Biochemist: The target is a rotatin-like protein from bony vertebrates, possibly just one domain of it. What is the site like?

Structural biologist: It spans several helices and their connecting loops, mixing hydrophobic and charged side chains.

Biochemist: Here is the target sequence: MELCPLIRKLGHPLAEIRERSLKNILCKLDHQLISYADLVQEKLLFLHLLEWFNFPLVPMKEEVLNLLSNLVKHPSAIQQLIGIGAVEFFSQLRPNVDSNLQAVIDGILDGLFRLPSEIPSSYPEVSYQNQPLPSGEQPGNFISSGNLLVFN

And the starting design, a 70-residue minibinder with three helices: EEEDEDETDEEIEERAMRRHGRRRYRRFRRLYERLRRELIRALDEGTAEGLVEAWRYRKLLLQVVAAMAQ

In silico complex, binder last:
């Protein structure tokens, strides 16, 4: 199965289809049928991986975080993740997971900050514009109690 | 265990149609796909304004997903 359909299905509205797509992607990585370099070329990948955590009882959290940990070794992945607000997202997620996953998240955050000053300033502006404007709301509007989970 | 002999993506989607009703499910699917196209368009602009707009479409997409999960 080609990578592009798998990335598209990773954002499918039905959770079972998203899960099957993730398993297929991980399987292809494990059998060396695709590489992390192939994955970072897929523009919607990072959006879908972050959205994975918007629901409180999602499966395969460790697998997604480990995947992200490997992806942040690529500069283009860092740029894309910063651009969609990943720093704020992971900062909010960190206290809500087990200590072993916290360590993985810390590694992801360290990876996001390792790039030199070449990271375009427009990415930080977009991330912080949606984040630093709380009107008494949680940063990112990350609501996990049965309503839509969103982050700003 | 044996992989994917239980259900295909099409069978999973058919089960969702039975749960919500075909007309209602198709409305959610169309809305979802429209919002995804707008999200992708906004991301493709590569501007700060496009990224802010994409963030708002992402928020709406998550609302549709939550509604479809009920």
């Amino acid at each position: 199965m080609e990578l592009c359909p798998l990335i598209r299905k990773l954002g499918h509205p039905l959770a079972e289809i998203r899960e099957r797509s993730l398993k297929n992607i991980l399987c292809k990585l494990d059998h060396q049928l695709i590489s992390y370099a192939d994955l970072v070329q897929e523009k919607l990948l990072f959006l879908h991986l972050l959205e994975w955590f918007n629901f409180p009882l999602v499966p395969m959290k460790e697998e997604v975080l480990n995947l992200l940990s490997n992806l942040v070794k690529h500069p283009s992945a860092i740029q894309q993740l910063i651009g969609i607000g990943a720093v704020e997202f992971f900062s909010q997620l960190r206290p809500n997971v087990d200590s072993n996953l916290q360590a993985v998240i810390d590694g992801i955050l360290d990876g996001l900050f390792r790039l030199p000053s070449e990271i375009p300033s427009s990415y930080p502006e977009v991330s912080y514009q949606n984040q630093p404007l709380p009107s008494g709301e949680q940063p990112g509007n990350f609501i996990s109690s049965g309503n839509l989970l969103v982050f700003n | 265990e044996e992989e994917d002999e239980d259900e295909t993506d099409e069978e999973i989607e058919e089960r969702a149609m039975r749960r919500h009703g075909r007309r209602r499910y198709r409305r959610f699917r169309r809305l979802y796909e429209r919002l995804r196209r707008e999200l992708i368009r906004a991301l493709d602009e590569g501007t700060a304004e496009g990224l802010v707009e994409a963030w708002r479409y992402r928020k709406l997409l998550l609302q549709v997903v939550a509604a479809m999960a009920q």

Structural biologist: All the structures and binding changes here are computed by a structure prediction model, not measured.

Biochemist: Each step edits the best design so far. Does I12L/R29Y/V65E compromise predicted binding relative to the start?

Structural biologist: Yes, severely. Binder Ile12 originally rests on target Glu16 and Ile17, Arg29 on target His12 and Pro13, and Val65 on target Pro13 and Phe55. The variant has no reliable placement. A charge against that proline and phenylalanine could be costly, but the edits cannot be separated.

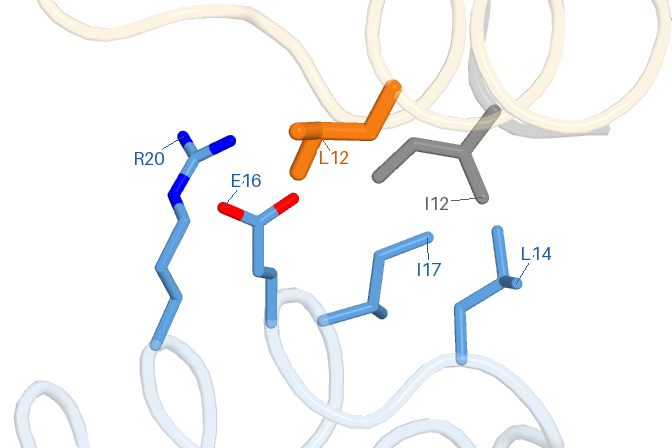
I12L near target Leu14, Glu16, Ile17 and Arg20, with the old side chain gray, the new one orange and target residues blue. These views use one predicted model apiece and draw its polar contacts as dashes; the discussion ignores those that don't recur across predictions.

Biochemist: How does E13L/A48Y/R58K change binding?

Structural biologist: It sharply erodes predicted binding. Binder Glu13 starts against target Leu14, and Arg58 against target Leu47 and Glu51, while Ala48 has no lasting partner. Lysine keeps the charge but lacks arginine's broad, flat tip. That may matter, though the new complex is too uncertain to interpret.

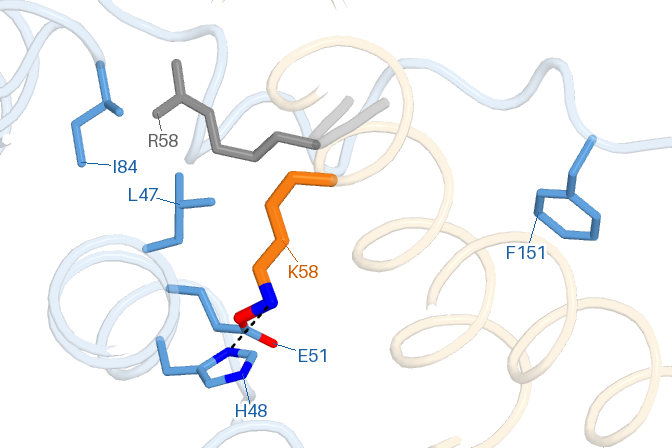
R58K near target Leu47, His48 and Glu51.

Biochemist: True or false: E3N/W55F/K59W would favor binding.

Structural biologist: False; it is predicted to disfavor it. The binder shifts, and its loop residue 3 loses a faint contact with target Asn24. In helix 3, Phe55 meets target Tyr123 where tryptophan met Asn152, and Trp59 lies on target Val150 where lysine brushed Asn141. These new hydrophobic contacts bring no net benefit.

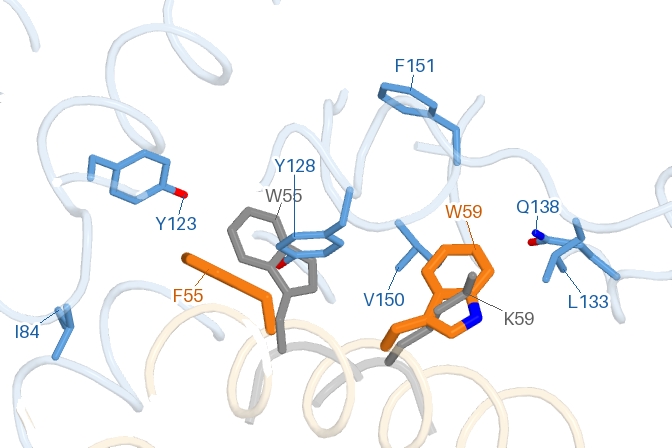
W55F/K59W near target Tyr123, Val150 and Phe151.

Biochemist: Does K59R alone compromise binding?

Structural biologist: No, it roughly matches the start in the prediction. Binder Lys59 only grazes target Asn141, and arginine finds no regular partner as the binder shifts. There seems to be little to lose here, and the edit is not kept.

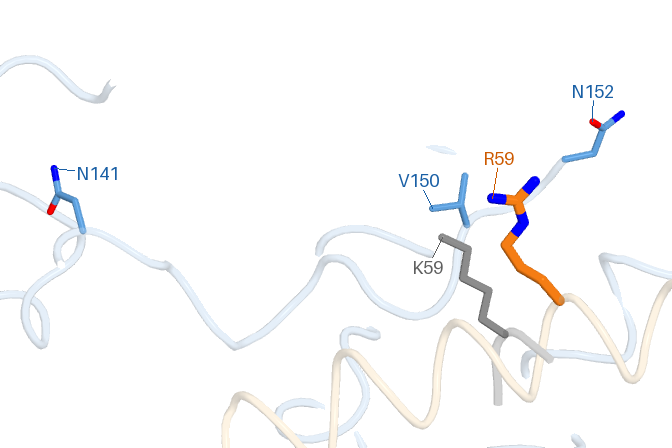
K59R near target Asn141, Val150 and Asn152.

Biochemist: What does I12L/Y25R/L43F do to binding?

Structural biologist: Predicted binding drops steeply. Besides altering binder Ile12 beside target Glu16 and Ile17, it replaces Tyr25, which skims target His12 and Leu14, and enlarges Leu43, which has no steady partner. No convincing complex emerges. Leucine at 12 recurs in a large loss, but again with other edits.

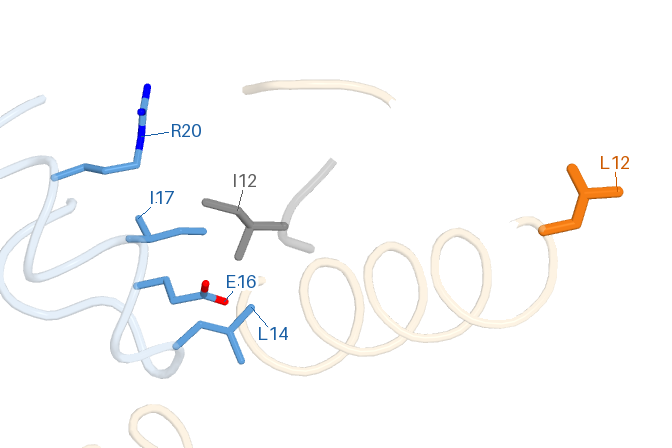
I12L, with the variant laid onto the earlier pose, near target Glu16, Ile17 and Arg20.

Biochemist: True or false: R15K/I40L/L60V would favor binding.

Structural biologist: False; modelled binding weakens. Binder Arg15 forms a salt bridge with target Glu16, which the shorter lysine does not keep in the shifted complex. Leu40 still meets target Leu44, and position 60 stays off the interface. The lost bridge is a plausible cause, though it is not isolated.

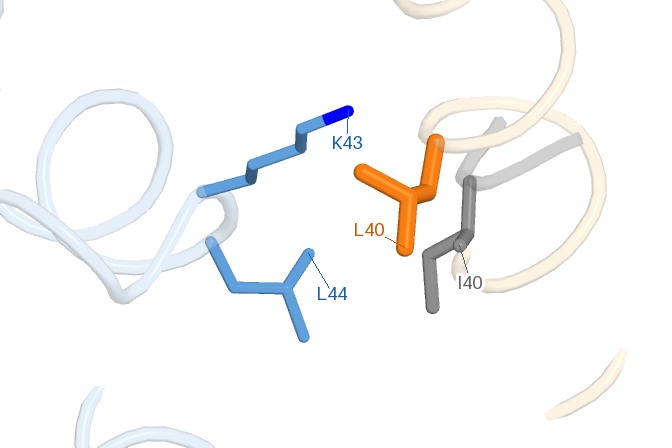
I40L near target Lys43 and Leu44.

Biochemist: Does A16S/R29D/L51M compromise binding?

Structural biologist: Yes, heavily, by the prediction. Binder Ala16 originally sits on target Leu14, Arg29 lies along target His12 and Pro13, and Leu51 just reaches target Gly83. Serine and aspartate may suit that largely nonpolar loop poorly, and both favor helices less than the residues they replace. With no dependable placement, that remains a guess.

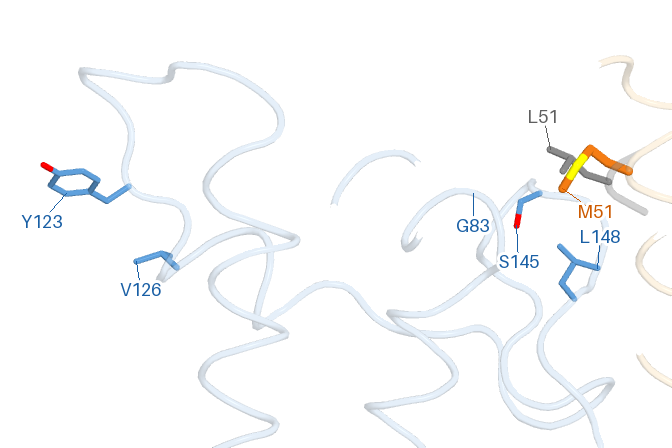
L51M near target Gly83, Tyr123 and Leu148.

Biochemist: Briefly, how does I12T change binding?

Structural biologist: It boosts predicted binding, making this the best design so far. Threonine, branched like isoleucine, keeps the packing on target Glu16 and Ile17 and adds a hydrogen bond to target Arg20. A small polar side chain seems to suit this partly charged spot. The binder also resettles, bringing its Tyr32 against target His12 and its Arg36 against target Arg8.

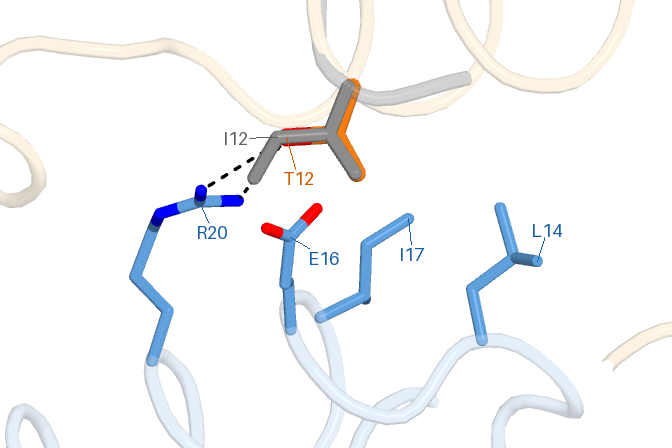
I12T, with the old binder laid onto the new pose, near target Glu16, Ile17 and Arg20.

Biochemist: True or false: adding R36L to that design would favor binding.

Structural biologist: False; predicted binding is about unchanged, so arginine stays. Binder Arg36 leans on target Arg8 and hydrogen-bonds to its backbone, at the price of bringing like charges together. Leucine contacts target His48 instead, and binder Tyr32 leaves target His12. The gains and losses may cancel.

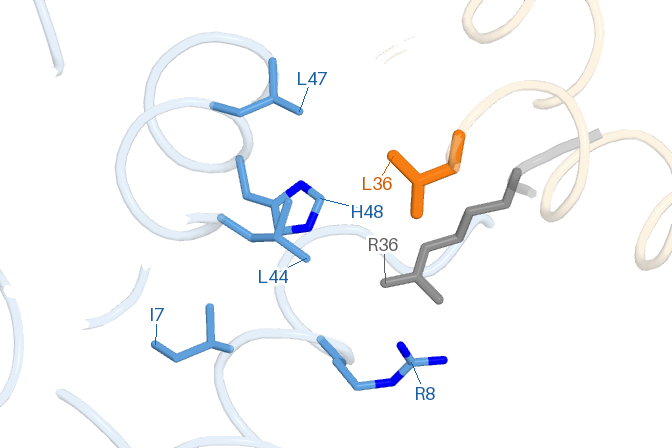
R36L near target Arg8, Leu47 and His48.

Biochemist: Does D9W compromise binding relative to the best design so far?

Structural biologist: Yes, the predicted loss is large. Binder Asp9, in helix 1, forms salt bridges with target Lys9 and Arg20 and touches Ile17. Tryptophan still touches those and spreads onto target Met1, Leu6 and Ser21, but the bridges vanish and the binder moves. Extra surface apparently cannot replace a negative charge between basic residues.

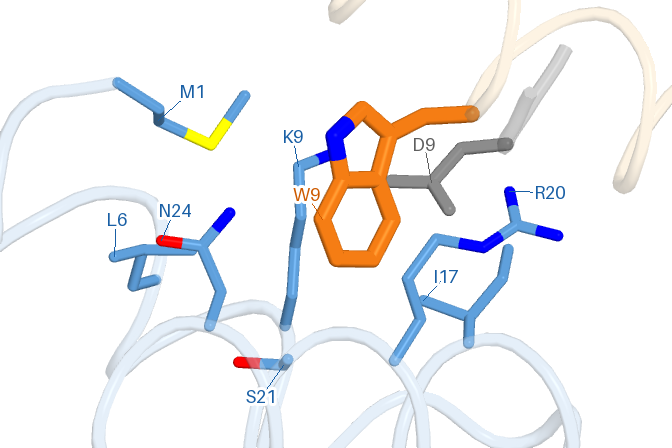
D9W near target Leu6, Lys9, Ile17 and Arg20.

Biochemist: How does V65A affect binding?

Structural biologist: It leaves predicted binding about as is, and valine stays. The binder adjusts, and its alanine still reaches target Pro13 and Phe55. A small nonpolar side chain seems sufficient there.

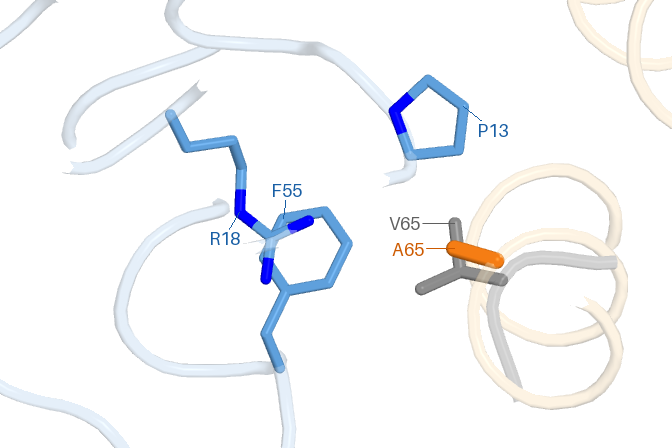
V65A near target Pro13, Arg18 and Phe55.

Biochemist: True or false: R36Y/L51M/L62R would favor binding.

Structural biologist: True, with a large predicted gain, and all three edits carry forward alongside I12T. Binder Tyr36 leaves the like-charged pairing with target Arg8 behind, lying across target Leu47, His48 and Glu51 and hydrogen-bonding to His48. Position 51 trades target Leu148 for light contact around Ile84. Arg62 keeps target Asn54 but gives up Phe55.

As the binder shifts, its Glu13 gains target Leu14, Phe28 gains target Pro13, and Leu39 gains target Glu51, while its Arg29 leaves target His12 and Val65 leaves target Pro13. Tyrosine's ring and hydroxyl look well suited to their mixed surface, but this step cannot apportion credit.

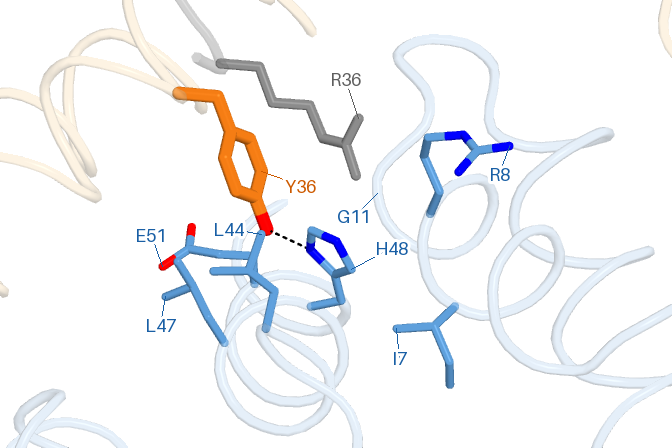
R36Y near target Arg8, Leu47, His48 and Glu51.

Biochemist: Does D9H/E13L/R62G compromise that design's binding?

Structural biologist: Yes, predicted binding falls drastically. It removes the binder's Asp9 charge beside target Lys9 and Arg20, replaces Glu13 against target Leu14, and strips away the Arg62 side chain at target Asn54. No trustworthy arrangement results. Losing the aspartate fits the D9W outcome, though glycine could also loosen helix 3.

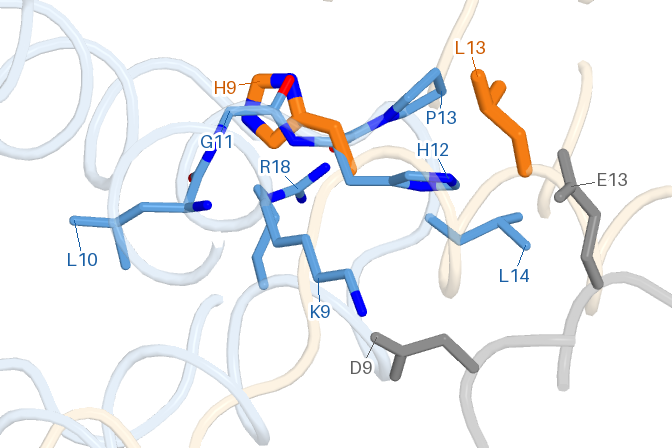
D9H/E13L, with the variant laid onto the earlier pose, near target Lys9, Pro13 and Leu14.

Biochemist: What does Y32H do?

Structural biologist: It erodes predicted binding. Binder Tyr32, in helix 2, hydrogen-bonds to the backbone of target Gly11 and nestles against His12, Pro13 and Phe55. Histidine keeps only Pro13, probably because it lacks the reach. The binder moves, and its Tyr36 slips off target Leu47 and Glu51. New contacts, including a salt bridge from binder Arg62 to target Glu51, do not compensate.

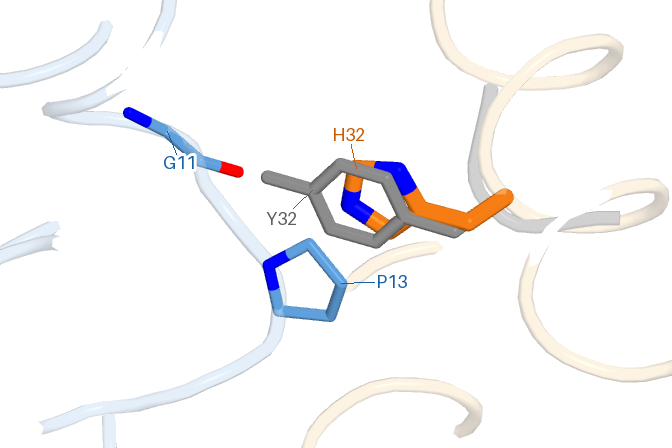
Y32H, with the old binder laid onto the new pose, near target Gly11 and Pro13.

Biochemist: True or false: F28Y would favor binding.

Structural biologist: False; the prediction hardly changes, and phenylalanine stays. Binder Phe28 touches target Pro13, whereas tyrosine has no consistent partner. In the shifted complex, binder Arg29 takes up target His12 and Pro13, perhaps offsetting both that loss and those of binder Trp55 with target Glu88 and binder Arg58 with the target Ile84 backbone.

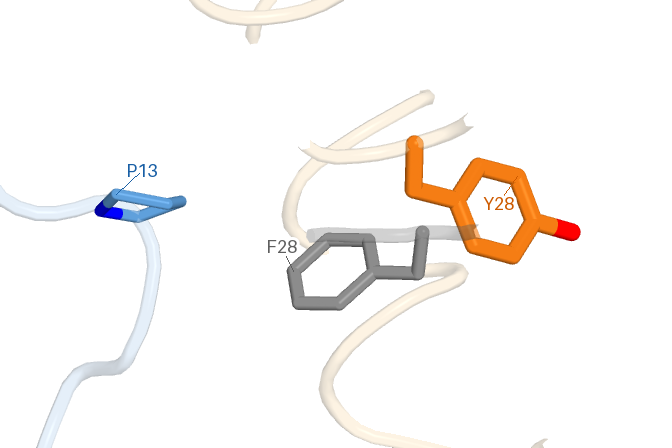
F28Y near target Pro13.

Biochemist: Does A16M/E33Y/M68L compromise binding?

Structural biologist: No, it is predicted to be about level, and it is not adopted. Binder Met16 meets target Leu14 as alanine did, Tyr33 firms up a marginal contact with target Pro13, and Leu68 brushes target Leu14 where methionine had no steady contact. More hydrophobic bulk around this loop seems tolerated but unrewarded.

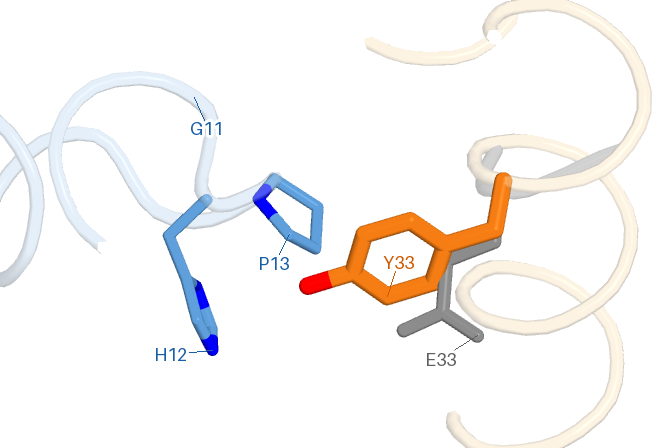
E33Y near target Gly11, His12 and Pro13.

Biochemist: How does F28Y/R58L/L61N change binding?

Structural biologist: It lowers predicted binding. Binder Arg58 forms a salt bridge with target Glu51, lies against Phe89, and hydrogen-bonds with Asn54 and the Ile84 backbone. Leucine only packs against target Leu47 and Glu51. Binder Tyr28 and Asn61 have no steady partners, and Tyr36 loses target Leu47 and Glu51 as the complex rearranges. F28Y alone is about neutral and Leu61 has only faint contacts, so losing arginine is the likeliest cause, though unproven.

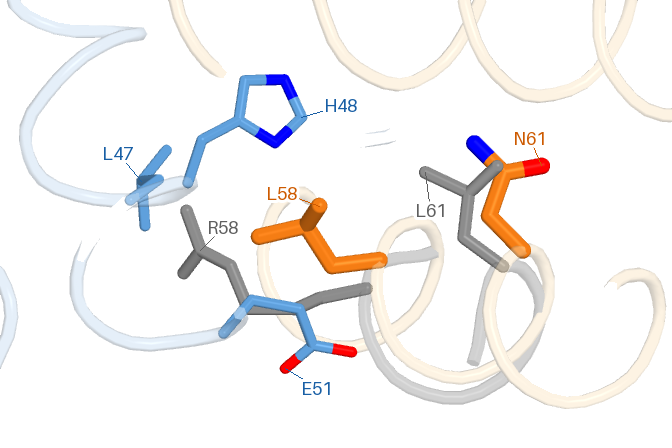
R58L/L61N, with the old binder laid onto the new pose, near target Leu47, His48 and Glu51.

Biochemist: True or false: Y36L would favor binding.

Structural biologist: False; it is expected to weaken it. Leucine still touches target His48 but loses the hydrogen bond and the packing on target Leu47 and Glu51. The binder shifts, losing its Trp55 contact with target Glu88 and its Arg58 bond to the target Ile84 backbone. Leucine earlier matched arginine here and now trails tyrosine, suggesting that Tyr36 supplies at least part of the gain from R36Y/L51M/L62R.

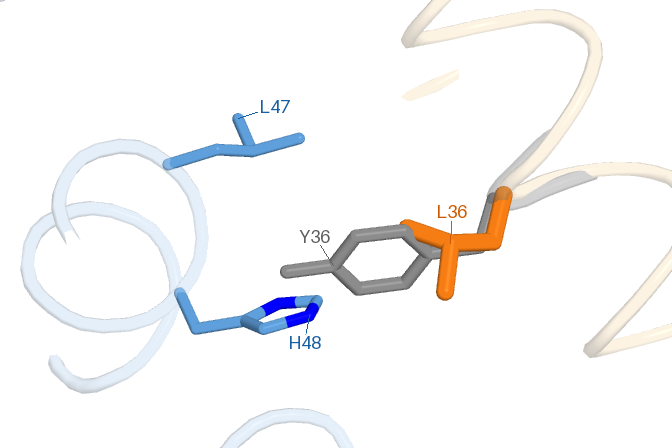
Y36L, with the old binder laid onto the new pose, near target Leu47 and His48.

Biochemist: Which design comes out best overall?

Structural biologist: The one carrying I12T/R36Y/L51M/L62R. Its predicted binding is far better than the start's, and its interface is modelled with confidence.

Its sequence is: EEEDEDETDEETEERAMRRHGRRRYRRFRRLYERLYRELIRALDEGTAEGMVEAWRYRKLLRQVVAAMAQ

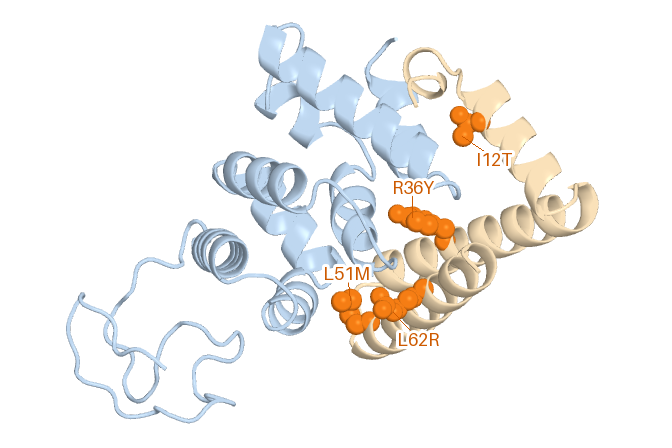
The whole final complex, with the target pale blue, the binder pale orange and side chains that differ from the start as orange spheres.

Biochemist: So what does this target want from a binder?

Structural biologist: In helix 1, the predictions favor an acidic residue at 9 to pair with target Lys9 and Arg20, and a small hydrogen-bonding threonine at 12. In helix 2, they favor tyrosines that both pack and hydrogen-bond, at 32 on the target's Gly11 to Pro13 loop and at 36 across target Leu47, His48 and Glu51. Less directly, they support binder arginines at 15 and 58, facing target Glu16 and Glu51 respectively. Nonpolar binder residues fill out the interface, with Ile40 and Leu43 on target Leu47, Trp55 on target Phe89, and a small side chain at 65 by target Phe55.

The predictions argue against trading the charge at 9 for bulk or replacing either tyrosine with something shorter, and they show no reward for extra hydrophobic bulk near target Pro13 and Leu14. The side chains they favor most clearly combine close packing with a salt bridge or hydrogen bond.